Nanobody design against glutaredoxin

Target, glutaredoxin: MFRIYGKEGCGSCQKLIMVMELLGKEYDYLILGDDFTEDEFEEKFPNKTLLPQVEYDGKYIGNGNETVQYLKEHRIF

Starting nanobody, numbered sequentially along the chain: QVQLQESGGGLVQPGGSLRLSCAASGTITSNHGMGWYRQAPGKERELVASIYGSGSTKYAESVEGRFTISRDNVKNTLYLQMNSLKPEDTAMYYCRDRVYYSWGQGTQVTVSS

The predicted pose of the binder on its target:
């Protein structure tokens, strides 16, 4: 299960979501403020300042661009 | 694009129940996170309940155990079952699409003795 950590107004977040929808991938989209705090984000993703940040089954995948690359490498794309 | 229309609000006595509905039109998949928000007079809009693509749910502490969010992906409809209502639950209730950030027009819930 993909978990996508983003925020409202995040263009890279929207681009990733569009890619996930096109590939028919299941995901949970979490929004800063609504679903997690800045402190929770820093604890989970130390020294990461970009959005989105993505996990798959609890394992860190990367930011939006890195996640697209991950999908390509696993022949999902 | 997603368009949202809430319904099911009304006047209810404390301890009563209401079920809100949010009809979604446009492209909605099971992956779309949806949420219910509320705004009481003079207060900021707050998240009440969320449902995610996985079907996992999250609730504001003030409503946990009393409210249940659910959805019917066949009907493209989001629900909020509100039980044990209190005067503090009085607010305009909005559904929201969490992918495109669209809002509905809202439905008023008034809990008054």
């Amino acid at each position: 299960m993909f978990r996508i950590y983003g925020k409202e107004g995040c263009g890279s977040c929207q681009k990733l979501i569009m890619v996930m929808e096109l590939l028919g991938k299941e995901y949970d989209y979490l929004i800063l403020g609504d679903d997690f705090t800045e402190d929770e984000f820093e604890e989970k993703f130390p020294n990461k300042t970009l959005l989105p940040q993505v996990e798959y089954d609890g394992k860190y995948i990367g930011n939006g661009n890195e996640t697209v690359q991950y999908l390509k490498e696993h022949r999902i794309f | 694009q997603v368009q949202l229309q809430e319904s099911g609000g009304g006047l209810v006595q404390p301890g009563g129940s209401l079920r809100l509905s949010c009809a979604a039109s446009g492209t909605i998949t099971s992956n779309h996170g949806m949420g219910w928000y509320r705004q009481a007079p003079g207060k900021e809009r707050e998240l009440v309940a969320s449902i995610y693509g996985s079907g996992s749910t999250k609730y504001a502490e003030s409503v946990e155990g009393r409210f249940t969010i659910s959805r019917d992906n066949v009907k493209n409809t989001l629900y909020l079952q509100m039980n044990s209502l209190k005067p503090e639950d009085t607010a305009m209730y909005y559904c929201r699409d969490r992918v495109y950030y669209s809002w509905g027009q809202g439905t008023q819930v008034t809990v008054s003795s």

All structures and binding effects here were model predictions, and experiments might show something different.

Trial 1. The binder edits were S54L, R98K and Y101L. Ser54 had hydrogen-bonded to target Asp28, Arg98 had formed salt bridges with target Asp34 and Asp35, and Tyr101 had hydrogen-bonded to target Lys7, Gln14 and Tyr29. Predicted binding was reduced, and the starting design stayed. No reliable pose emerged, though losing two hydroxyl groups may have mattered.

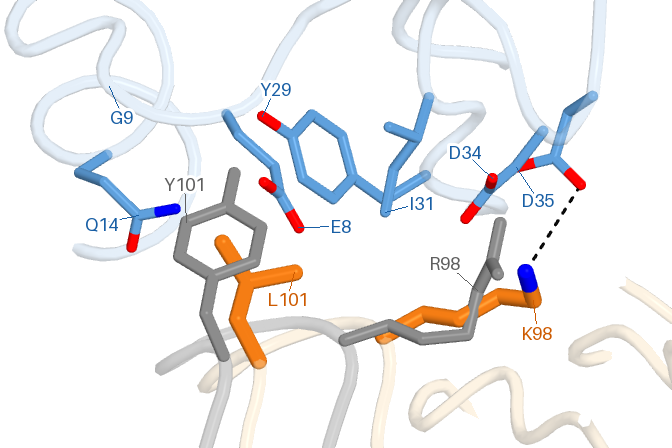
Y101L and R98K, with old side chains gray, new ones orange, and target residues including Gln14, Tyr29 and Asp35 blue. These views use one predicted model apiece and draw its polar contacts as dashes; a bond that most other predictions lack is treated as absent in the text.

Trial 2. T29S was paired with R98K. Thr29 had hydrogen-bonded to target Glu21, and Arg98 had rested on target Ile31 while bridging both aspartates. The modelled interaction got stronger, making this the best design so far. Ser29 kept its bond, Lys98 kept Ile31 and Asp35, and binder Ser50 gained a hydrogen bond to Asp35. The slimmer lysine perhaps let Ser50 share that carboxylate.

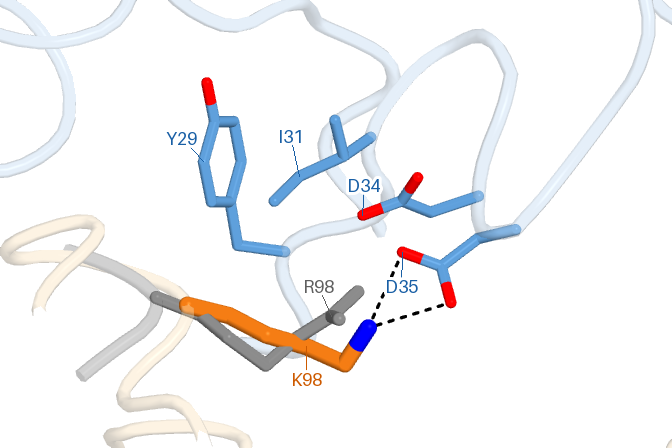
R98K beside target Ile31, Asp34 and Asp35.

Trial 3. K58M, R96Y and K98W replaced three basic residues. Lys58 had bonded to the backbone of target Asp35, Arg96 had paired with target Glu8 and Asp34, and Lys98 with Asp35. The set was computed to be very unfavorable. The binder could not be placed reliably, plausibly because this acidic surface lost its countercharges.

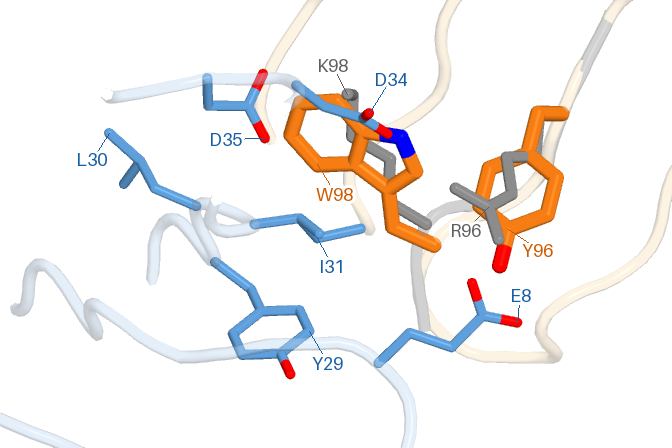
K98W and R96Y laid onto the earlier pose, near target Glu8, Asp34 and Asp35.

Trial 4. S29L and S54L replaced serines hydrogen-bonded to target Glu21 and Asp28, respectively. The pair was predicted to be harmful. Leu29 made no lasting contact, while Leu54 lay against target Met1 and Glu26 through Asp28, keeping only its backbone bond. Binder Asn31 also lost its bonds to the target backbone. Added nonpolar contact apparently did not repay the lost hydrogen bonds.

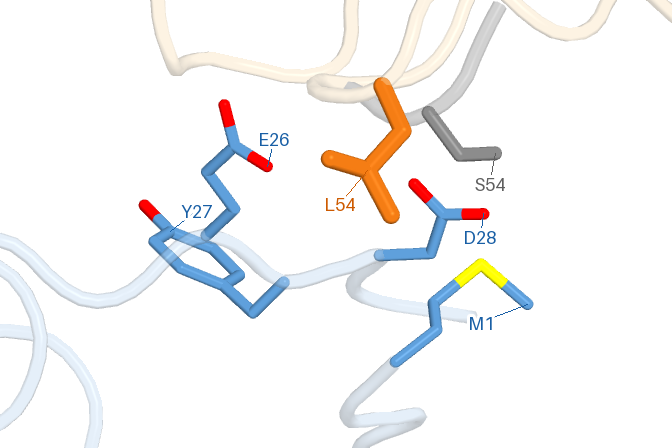
S54L beside target Met1, Glu26, Tyr27 and Asp28.

Trial 5. The edits were H32R, R96G and K98N. His32 had grazed target Glu21 and Tyr27, while Arg96 and Lys98 had supplied the salt bridges. Predicted binding was greatly reduced, with no dependable pose. An arginine added elsewhere seemingly could not replace charges positioned against the target's carboxylates.

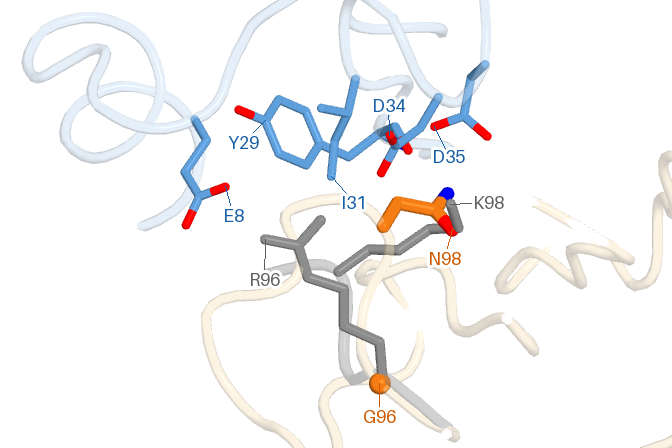
K98N and R96G laid onto the earlier pose, near target Glu8, Asp34 and Asp35.

Trial 6. Y52T, K58H and Y101W came together. Tyr52 and Lys58 had bonded to target Asp35, and Tyr101 to target Lys7, Gln14 and Tyr29. The modelled interaction got weaker. Thr52 bonded to target Asp28 instead, and His58 hardly reached the target. Trp101 lay against target Glu8 and Ile31 without hydrogen bonds, suggesting that aromatic bulk could not do all of tyrosine's work.

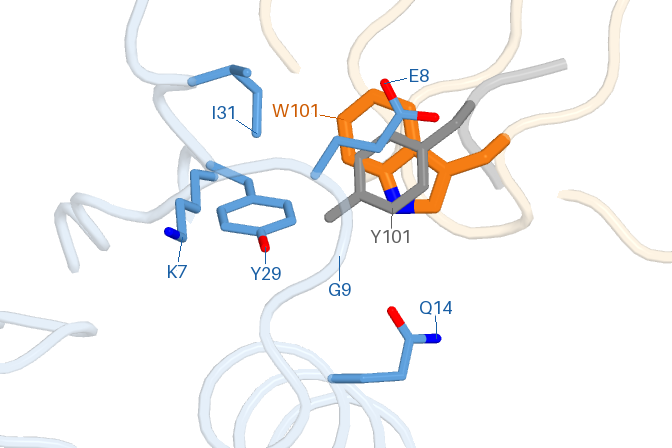
Y101W among target Lys7, Glu8, Gln14, Tyr29 and Ile31.

Trial 7. The edits were G33T, Y52F and Y100L. Gly33 and Tyr100 had lacked stable contacts, and Tyr52 had touched target Asp28 and Asp35. The combination was predicted to be helpful and was carried forward. Thr33 lay against target Tyr29 and hydrogen-bonded to its backbone. Phe52 lost the Asp35 bond but added target Tyr29 and Leu30, while Leu100 only brushed target Gln14. A closer fit along the target strand probably outweighed the bonds lost.

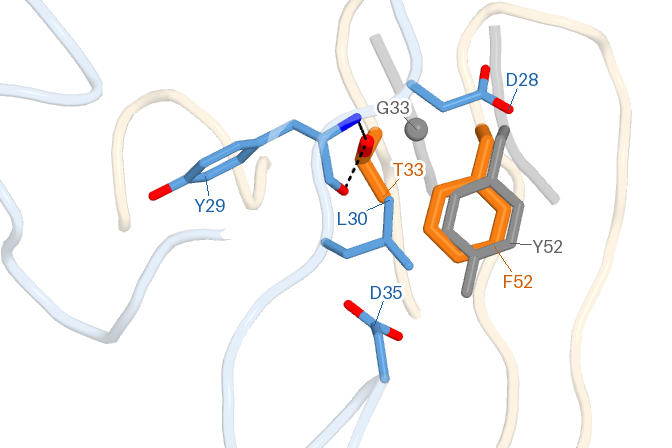
Y52F and G33T beside target Asp28, Tyr29, Leu30 and Asp35.

Trial 8. S29T and F52Y restored starting residues, alongside G53A. Ser29 had bonded to target Glu21, Phe52 had covered target Asp28 through Leu30 and Asp35, and the Gly53 backbone had bonded to Asp28. Predicted binding was improved, and this became the best design so far. Tyr52 regained its Asp35 bond, and Ala53 kept the backbone bond while adding contact with target Glu26. Either gain could have helped. Thr29 had no persistent contact, so its Glu21 bond appeared dispensable.

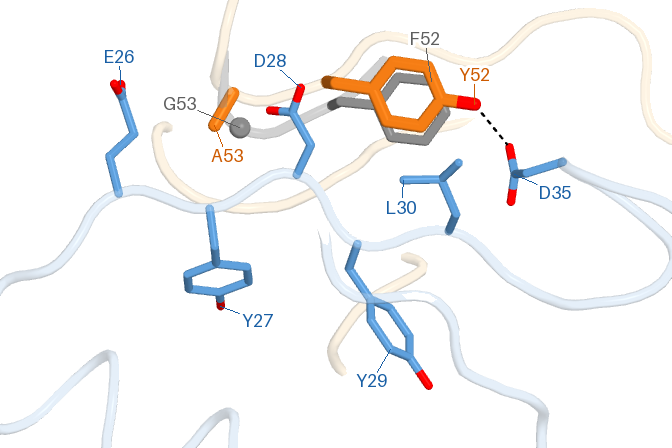
F52Y and G53A beside target Glu26, Asp28, Leu30 and Asp35.

Trial 9. T33G, S54L and K98W changed residues that had bonded to target Tyr29, Asp28 and Asp35, respectively. The modelled interaction got much weaker. No trustworthy pose remained, possibly because three polar anchors went at once.

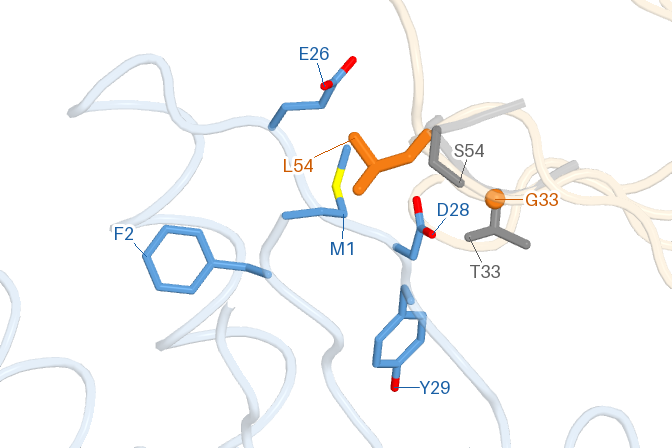
S54L and T33G laid onto the earlier pose, near target Met1, Asp28 and Tyr29.

Trial 10. The edits were Y52W, S54P and K58R. Tyr52 and Lys58 had contacted target Asp35, and Ser54 had held target Asp28 through both backbone and side chain. They were predicted to be very harmful. In a shifted pose, Trp52 met target Met1, Tyr27 and Asp28, Arg58 paired with Asp28, and Pro54 lost contact. Proline has neither a backbone NH nor a hydroxyl, which may have prompted the rearrangement.

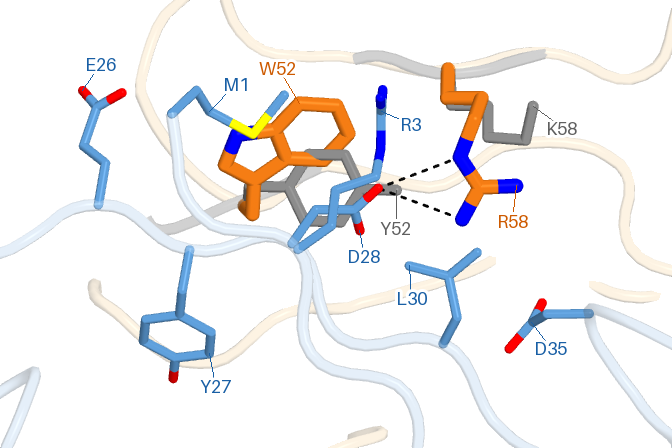
Y52W and K58R near target Met1, Asp28 and Leu30, with the old binder laid onto the new pose.

Trial 11. T33G, A53G and K98R reverted residues that had touched target Tyr29, Glu26 and Asp35, respectively. Predicted binding was sharply reduced. The glycines lost the Tyr29 and Glu26 contacts. Arg98 bridged target Asp34 as well as Asp35, but binder Ser50 lost its Asp35 bond. The extra salt bridge seemingly could not offset these losses.

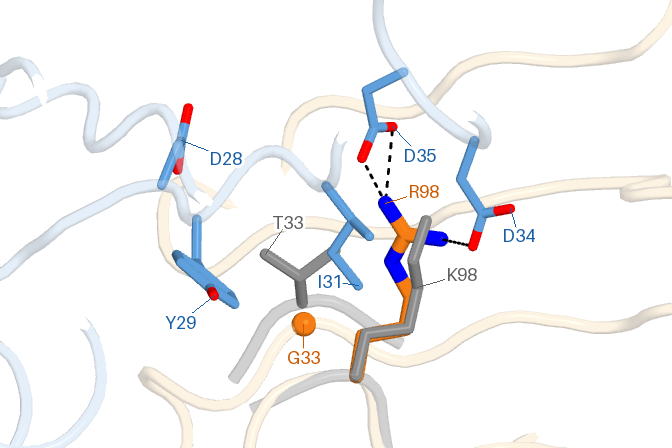
K98R and T33G beside target Tyr29, Asp34 and Asp35.

Trial 12. T29S accompanied A53G and K98R. Thr29 had been free of steady contact, Ala53 had touched target Glu26, and Lys98 had paired with target Asp35. The result was computed to be strongly unfavorable. Ser29 bonded to target Glu21 and Arg98 to both aspartates, but the Glu26 contact, the Ser50 bond and binder Thr33's packing disappeared. Together with trial 11, this implicated Gly53, Arg98 or both.

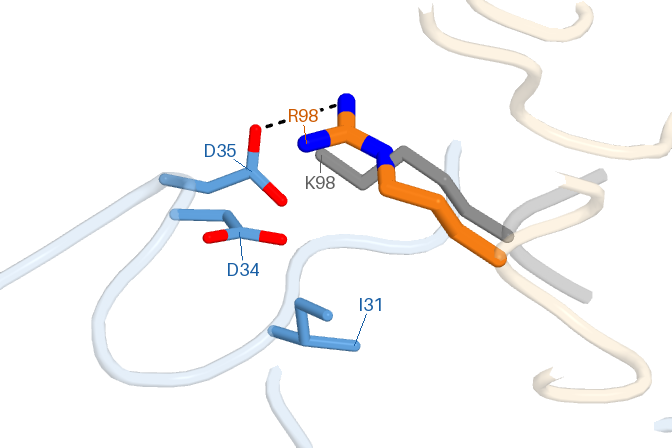
K98R beside target Ile31, Asp34 and Asp35.

Trial 13. N31Y, Y52W and S54Y enlarged three side chains. Asn31 had bonded to target Glu21 and Lys25, Tyr52 to target Asp35, and Ser54 to target Asp28. The modelled interaction got far weaker. Tyr31 touched target Glu26, while Trp52 and Tyr54 bonded to the backbones of target Tyr29 and Glu26. The original side-chain bonds were gone, as was that of binder Ser50, suggesting that broader contact was a poor substitute.

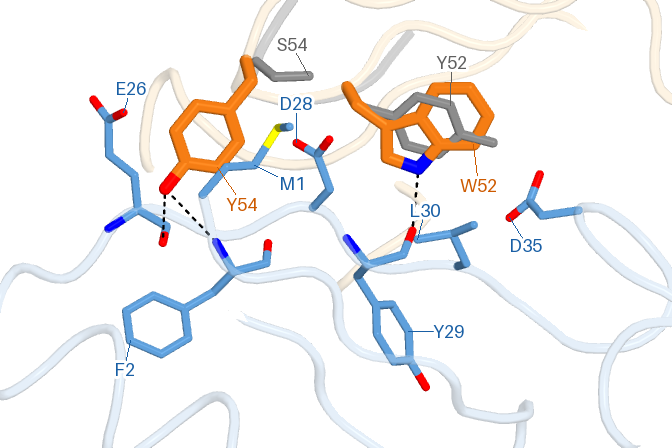
Y52W and S54Y among target Glu26, Asp28, Tyr29 and Asp35.

Trial 14. The edits were Y52F, K98R and Y101V. Tyr52 and Lys98 had bonded to target Asp35, and Tyr101 had lain against target Glu8, Gln14, Tyr29 and Ile31. The set was predicted to be highly harmful. Phe52 lost its hydrogen bond, Arg98 kept the salt bridge, and Val101 scarcely reached the target. Since Phe52 had appeared in an improved design, the other two edits seemed likelier causes.

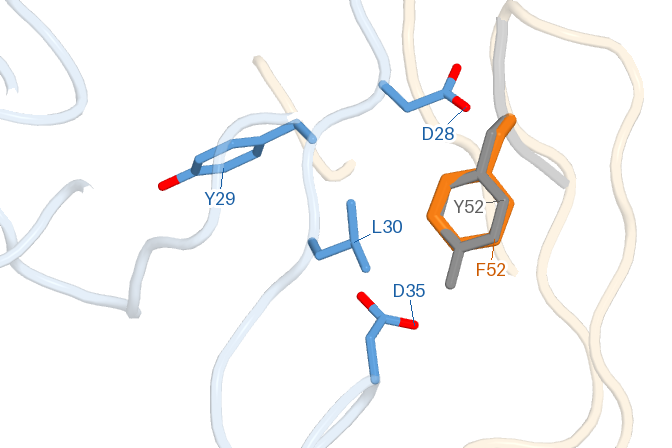
Y52F beside target Asp28, Tyr29, Leu30 and Asp35.

Trial 15. N31L, S50D and R96K were combined. Asn31 had bonded to target Glu21 and Lys25, Ser50 to target Asp35, and Arg96 to target Glu8 and Asp34. Predicted binding was greatly reduced, and the pose was uncertain. Asp50 may have repelled Asp35, and lysine may have spanned two carboxylates less well than arginine.

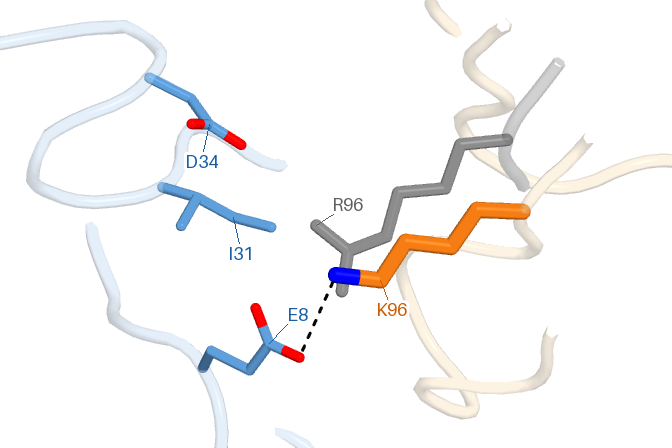
R96K beside target Glu8, Ile31 and Asp34.

Trial 16. Y52N, R96V and K98T shortened residues that had together engaged target Glu8, Asp34 and Asp35. The change was computed to be very unfavorable. No reliable placement was found, consistent with the other trials that removed both positive charges.

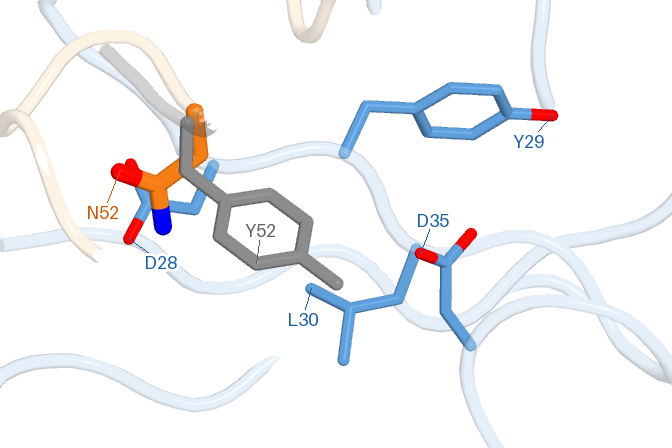
Y52N laid onto the earlier pose, near target Asp28, Leu30 and Asp35.

Trial 17. The edits were T33L, S54D and Y101W. Thr33 and Tyr101 had hydrogen-bonded to target Tyr29, and Ser54 to target Asp28. The modelled interaction got much weaker. New contacts could not be assigned, but three hydroxyls were gone and Asp54 would probably have repelled Asp28.

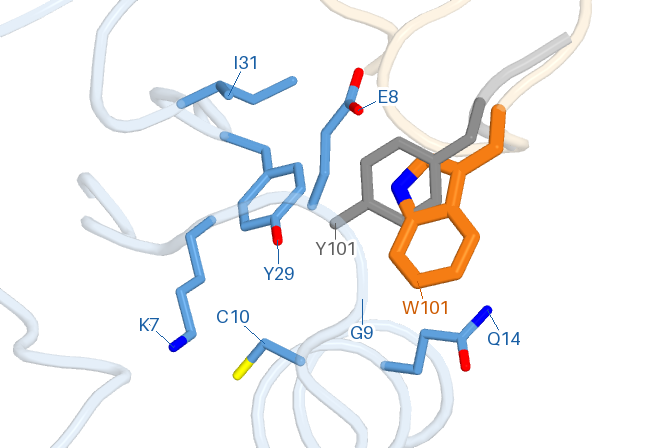
Y101W among target Lys7, Glu8, Gln14 and Tyr29.

The overall best design came from trial 8. It differed from the start by G33T, G53A, R98K and Y100L, had a confidently modelled interface, and showed greatly improved predicted binding.

Final design: QVQLQESGGGLVQPGGSLRLSCAASGTITSNHTMGWYRQAPGKERELVASIYASGSTKYAESVEGRFTISRDNVKNTLYLQMNSLKPEDTAMYYCRDKVLYSWGQGTQVTVSS

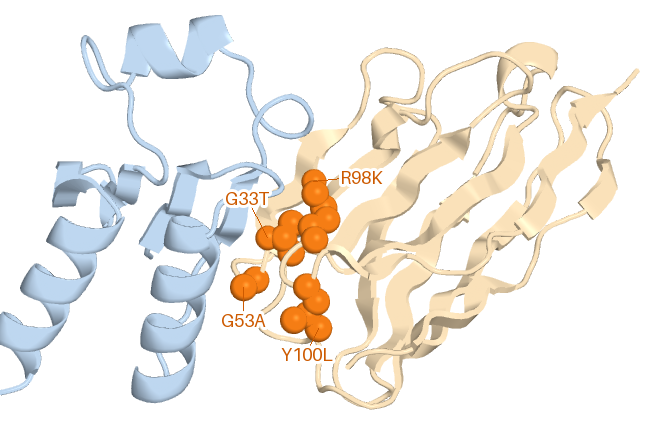
The whole final complex, with the target pale blue, the binder pale orange and side chains differing from the start as orange spheres.

The predictions favored positive charge against target Glu8, Asp34 and Asp35, supplied by binder Arg96 and Lys98. Hydroxyls on binder Tyr37, Ser50 and Tyr52 bonded to the same patch, although phenylalanine was tolerated at 52. Along target Lys25 through Tyr29, they favored compact binder residues: Asn31, Thr33 and Ser54 for hydrogen bonds, and Ala53 for close packing. At binder position 101 they favored tyrosine, which combined ring packing with hydrogen bonding.

Designs were predicted to fare worse when they removed the charges at 96 and 98, returned to arginine at 98, placed acids at 50 or 54, put bulky residues or proline at 54, or replaced Tyr101. Every trial combined edits, so these preferences for individual positions remained inferences.